# A helical minibinder on a Chamaesiphon PIN-domain protein

The starting design is a 68-residue minibinder that lays two helices against its target, a PIN-domain nucleic acid-binding protein from Chamaesiphon. The target sequence used here may be just one domain of that protein. All structures and effects on binding described below are computed predictions, not measurements.

Target sequence: MIPLLDADALISLSQSDGKLLSLTSSEVLDLVVSECHYPDYCNAHQFIERSGLSVVIANPTLLPEVNYSRSPSLSFHDILNLHYAISCQRTLVTNSKCLIFACNDKHIKTISYHEFLEKFALN

Starting binder: MPRRRLTPAQRRELRRAARFLRDGLQDEIEELKKTQSPERVEAARRAARGVFRRQMAVARDYLAAQNQ

Co-folded model of the target and the binder:
């Protein structure tokens, strides 16, 4: 299983200051890294480097299936995360109910921030 | 001989992907403008151009590989 963190998961983990196991098998989208230019970017960027979290790059040609869905509750970030999880068979780490519903519809496994911390971040 | 040449149909797909990605990134920049200084917005624009370039490179390589 390869976890893919949504933007809120990355920000939340970067701010928890908890002791995390190595996250070299976990991923975050490149677009999420760009979103970390908000006030907490410095902490999120340092967290990515310390944890070994991989920054991965979406393929926008594979989005047509997602683009046909009219869901006002899915952000551009959500759409890219969903698409990447579909095409690369990732488990998506998210607390977003709308993204979880979309993932279930596409048979993509999701885990909550809490479940992720229990499995991959605790001593 | 060009080994990564794209077909006309593939070039159309790439242009459509580029428009979608550019529009989505611009929407994110517009949201940032509501709360961030002009300096931070400009830094985000530079980052967004990098994201665009990297994703389009992945897309082009993916399409070209289908022709091998």

Helix 1 of the binder gathers F20, L21, L25 and E28 around the target's F76. F20 also reaches target L63, E28 lies against target H77, and A17 sits on target P60 and T61. Helix 2 follows the target segment from I57 to L62, using Q55, V58, A59, Y62 and the binder's own L63. Just ahead of these, binder R54 rests on target I57 and forms a salt bridge with target D30.

Each variant is made from the best design so far, which I call the baseline. Mutations always refer to the binder.

## Helix 2 and the surface around target P60

Binding to the target after L32V/R40M/Q55V is predicted to be reduced. Valine at 55 keeps the glutamine's contacts with target I57 and P60 but loses A58, and the neighbouring binder R54 comes off I57. V32 only brushes target H37, while M40 gives up the arginine's faint touch on target P39. A short, branched side chain may cover the target loop less well than glutamine, though any of the three mutations could contribute.

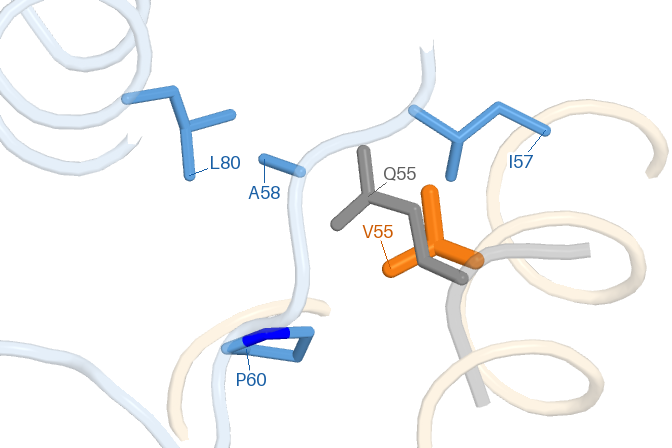
Q55V beside target I57, A58, P60 and L80, with the old side chain in gray, the new one in orange and target residues in blue. Here and below, any dashes link polar atoms that lie close in one sampled model; some don't hold up in repeat predictions, and the text doesn't count them.

The A17T/R54H/M56Q variant is predicted to be a far weaker binder than the baseline. It cannot be placed reliably on the target, so we have only the old contacts to reason from. Histidine is shorter than arginine and mostly neutral, making it a doubtful partner for target D30. Threonine adds a branch where A17 meets target P60 and T61, whereas M56 has only a glancing contact with P60 to lose.

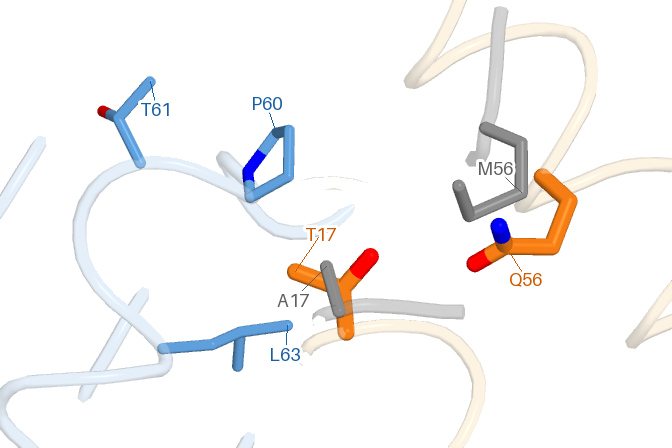
A17T and M56Q with target P60, T61 and L63.

L32I/Q55F/L63T is computed to be strongly destabilizing for binding. I32 gains packing on target H37, and F55 adds target D30 to the glutamine's contacts, while T63 nearly lets go of target T61. An aromatic ring against a carboxylate may be a poor exchange for a polar amide, and the lost leucine packing may also cost something. Touching more of the target is evidently not enough.

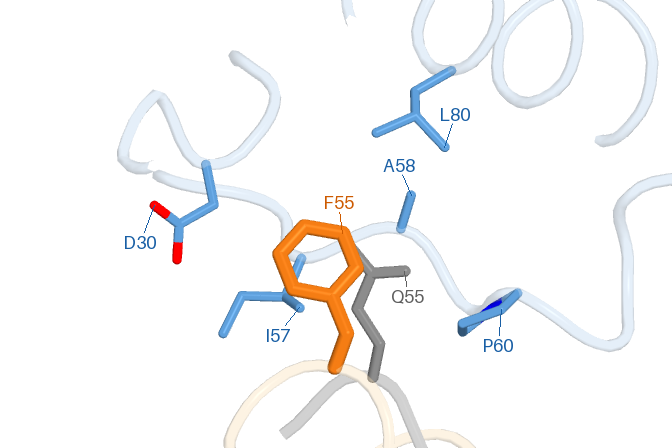
Q55F with target D30, I57, A58, P60 and L80.

Predicted binding after V51K alone is sharply reduced, and the model no longer settles on a trustworthy arrangement. The valine only grazes target D30, L31 and S34, so its contacts hardly explain so large an effect. My inference is that a long, charged side chain fits badly here, even with an aspartate nearby.

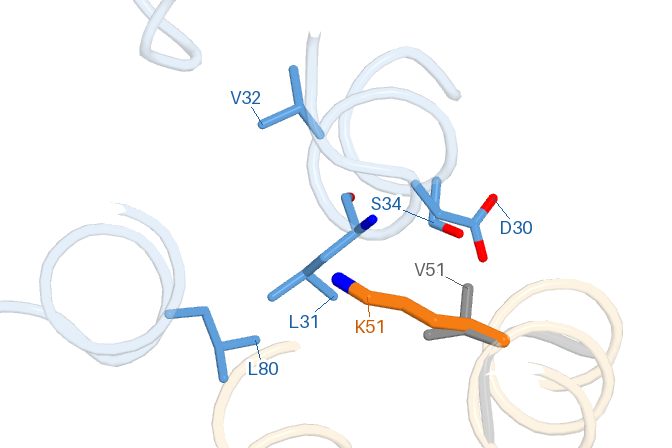
V51K laid onto the baseline's pose, near target D30, L31, V32 and S34.

## Helix 1 and the region around target F76

The F20H/R54K/Y62R variant is expected to bind far more weakly than the baseline, and its position on the target is uncertain. Histidine makes a more polar partner for target L63 and F76, lysine shortens the reach to target D30, and arginine replaces a ring lying on target N59 and L62. Any of these could be responsible.

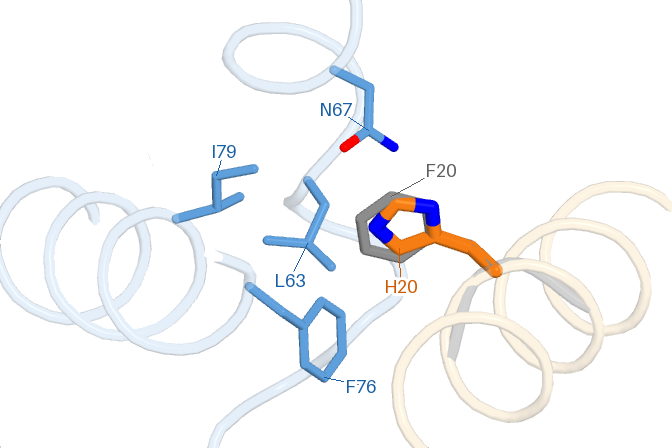
F20H laid onto the baseline's pose, with target L63, N67, F76 and I79.

L32A comes out about neutral for modelled binding. The leucine has no consistent target contact, and although the alanine settles against target C36, this brings no clear gain. The leucine's bulk seems dispensable, and the starting design remains the baseline.

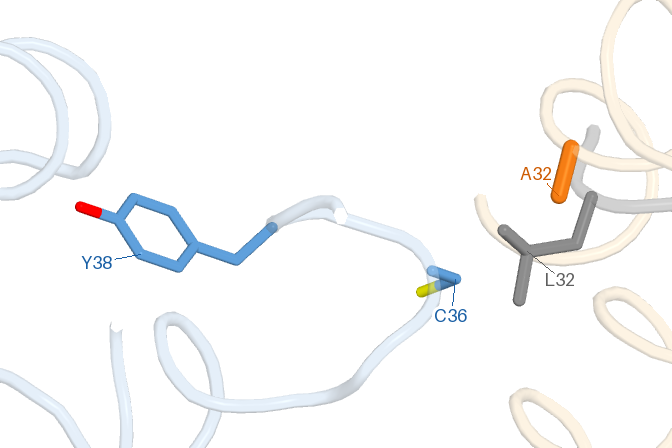
L32A with target C36 and Y38.

Binding after F20L/G24A/V58A is predicted to fall steeply, with no dependable docking geometry. F20L removes the aromatic ring from target L63 and F76, and V58A trims a side chain that covers target I57 and N59. G24A adds a methyl where glycine just skims target F76. Lost packing and new crowding are both plausible, and this variant cannot separate them.

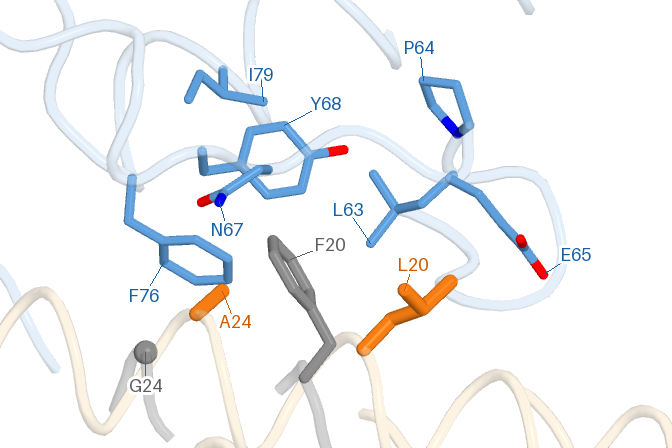
F20L and G24A with target residues including L63, N67, F76 and I79.

The L21Y variant is a much weaker binder than the baseline in the prediction. Leucine contacts just target F76, whereas tyrosine also reaches target P60, L63 and L80. Helix 2 feels the change, as binder M56 moves onto target P60 and binder Q55 loses target A58. This suggests that the larger, more polar ring wedges into a hydrophobic spot and disturbs how the helices sit.

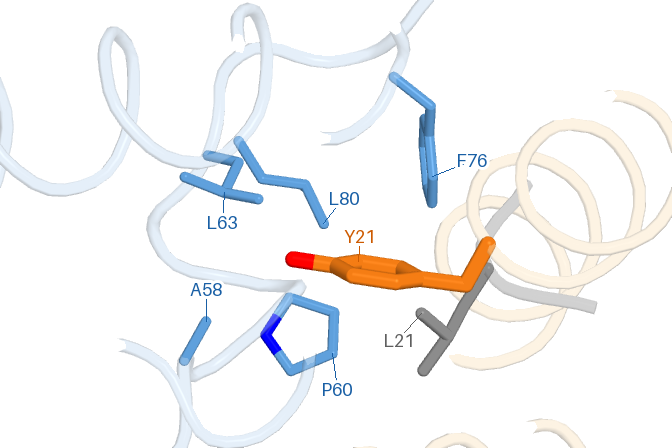
L21Y among target A58, P60, L63, F76 and L80.

## Where the helices meet target T61

R16K/R54Q/L63A is predicted to destabilize binding severely. Position 16 makes no stable target contact with either residue. Glutamine at 54 loses the salt bridge and only skims target D30 and I57, while alanine at 63 falls short of target T61. Binder L14 picks up T61, apparently without making up the difference. The losses at 54 and 63 are the likely causes, in unknown proportion.

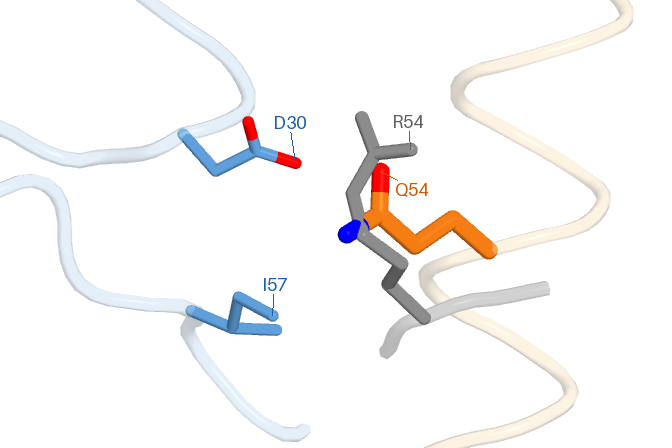
R54Q with target D30 and I57.

Computed binding after G24A/A59I/L63M is greatly reduced, and the complex is too uncertain to read new contacts from. In the baseline, A59 lies directly on target P60 and G24 is close to target F76, so enlarging either could hold the binder off the surface. Methionine also changes the shape presented to target T61.

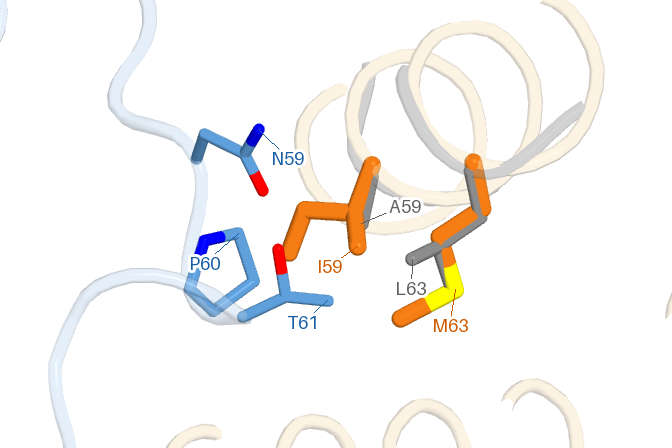
A59I and L63M laid onto the baseline's pose, with target N59, P60 and T61.

The A17Q variant is predicted to bind more weakly than the baseline. Glutamine keeps target T61 but loses the alanine's contact with P60, and binder Q55 slips off target A58. A small side chain probably lets the binder nestle closer to this part of the target.

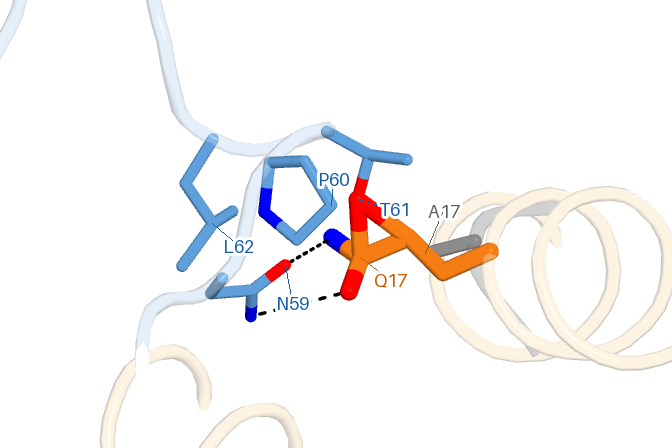
A17Q with target N59, P60, T61 and L62.

## The edge from target E35 to Y38

R16I/E28R/A43L is computed to be stabilizing for binding. E28 lies against target F76 and H77, while the arginine leaves F76, keeps H77 and reaches target E35, packing against it and forming a salt bridge. Positions 16 and 43 have no sustained target contact before or after. Offering a positive charge to an acidic neighbour is the most plausible source of the gain, although it is not tested alone. All three mutations pass into the new baseline.

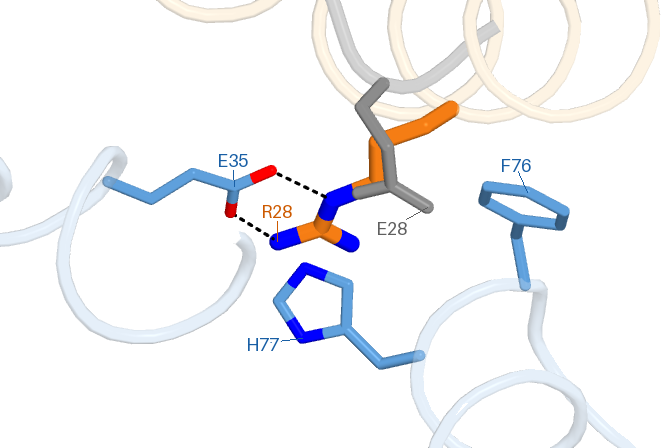
E28R with target E35, F76 and H77.

Binding after L43F is predicted to improve on that baseline. Where leucine finds no steady partner, phenylalanine packs against target H37 and Y38. This single mutation can take the credit, probably because a broad, flat ring suits those aromatic side chains and extends the interface. F43 is carried forward with I16 and R28.

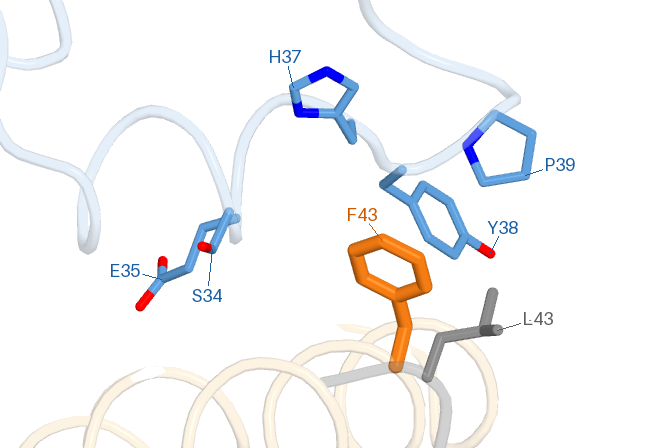
L43F with target S34, E35, H37, Y38 and P39.

The F43W/R54K/Y62D variant is modelled as a far weaker binder than the baseline and has no convincing placement. Tryptophan may be too large beside target H37 and Y38, and aspartate puts a charge where tyrosine covers target L62. In this baseline R54 both pairs with target D30 and hydrogen-bonds to target S34, a job that lysine's single amine would struggle to do. The result cannot be pinned on one mutation.

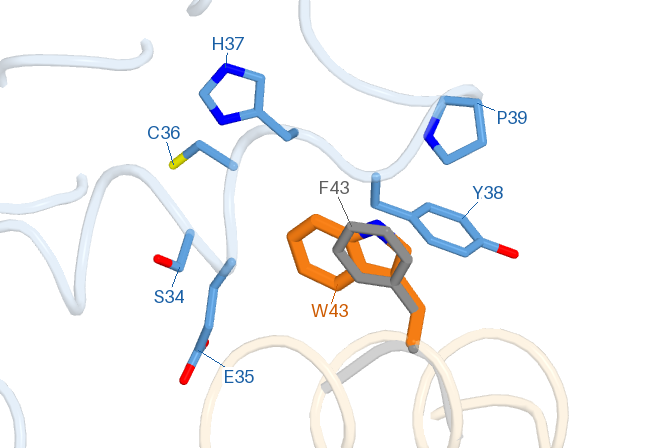
F43W laid onto the baseline's pose, beside the target stretch from S34 to P39.

## Across the binding faces of both helices

Q55R is strongly destabilizing for predicted binding. The arginine keeps target I57 and P60 and makes a salt bridge to target D30, but loses A58. Since D30 already pairs with binder R54, another positive charge may add little while spoiling the fit to the loop. The valine and phenylalanine variants are also consistent with a preference for glutamine's size and neutral polarity, although both carry other mutations.

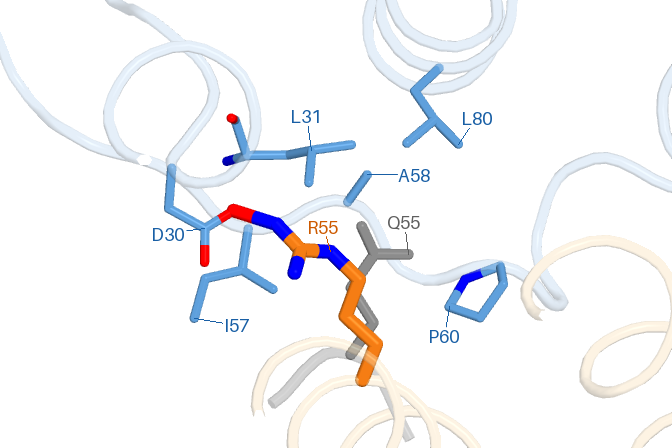
Q55R with target D30, L31, I57, A58 and P60.

Binding after G24W is expected to be reduced. Tryptophan turns the glycine's slight touch on target F76 into full packing on F76 and H77. In doing so it costs binder L21 and L25 their contacts with F76, and binder R28 its contact with H77. The indole seems to act as a spacer, displacing packing that is already there.

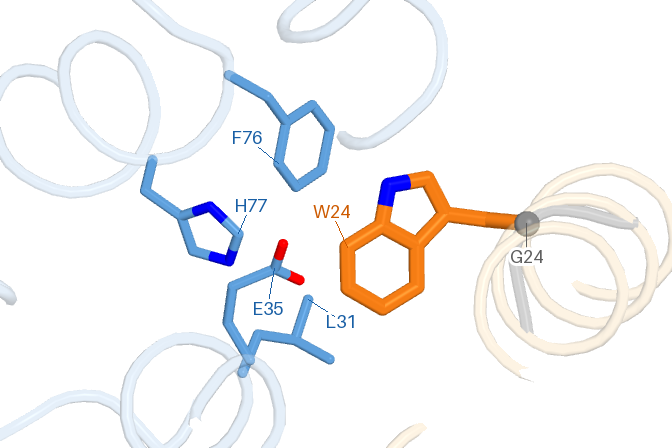
G24W with target L31, E35, F76 and H77, the old binder laid onto the new pose.

The R28E/F43A/Y62F variant is predicted to be a weaker binder than the baseline. Back at their starting identities, position 28 trades target E35 and H77 for F76, losing its salt bridge, and position 43 leaves target H37 and Y38. F62 keeps target L62 and adds N59, so the two reversions are the likelier explanation.

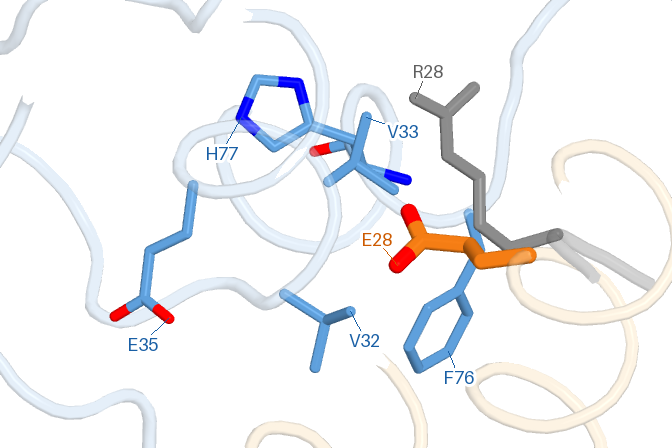
R28E with target V32, V33, E35, F76 and H77.

## The whole interface

The best design overall is the starting binder with R16I/E28R/A43F. It is predicted to bind better than the start, and its interface is modelled with confidence.

Final binder: MPRRRLTPAQRRELRIAARFLRDGLQDRIEELKKTQSPERVEFARRAARGVFRRQMAVARDYLAAQNQ

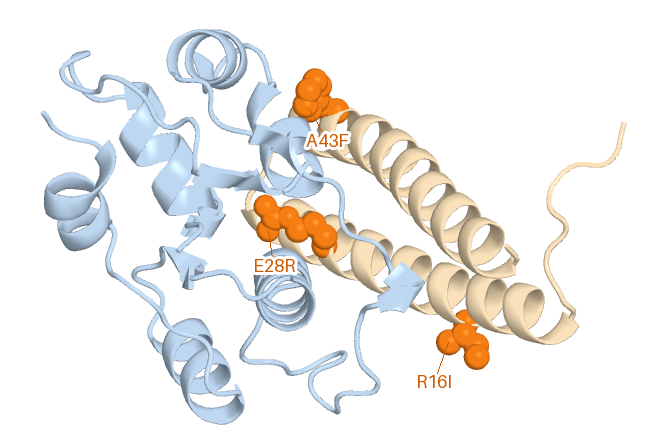
The final complex, with the target in pale blue, the binder in pale orange and the side chains that differ from the start as orange spheres.

Several unmutated binder residues also engage the target in this model. D27 forms a salt bridge with target R70, R40 lies on target Y38 and Y41, A47 meets target S34, and V51 rests on target L31.

The predictions favor a binder that surrounds target F76 with the hydrophobic F20, L21 and L25, leaves room at 24, and keeps small residues at 17 and probably 59 against target P60. On helix 2 they favor a compact nonpolar residue at 51, arginine at 54 for target D30 and S34, and glutamine at 55, followed by hydrophobic packing from 58, 62 and 63. Single mutations support the preferences at 17, 21, 24, 51 and 55, while the others rest on contacts or combined changes. At the edge, the predictions favor phenylalanine at 43 against target H37 and Y38, and most likely arginine at 28 opposite target E35.

They disfavor extra bulk at 17, 21 or 24 and long, positively charged side chains at 51 or 55, even where these make new contacts. The modelled gains come from leaving the closely fitted centre alone and matching the acidic and aromatic residues beside it.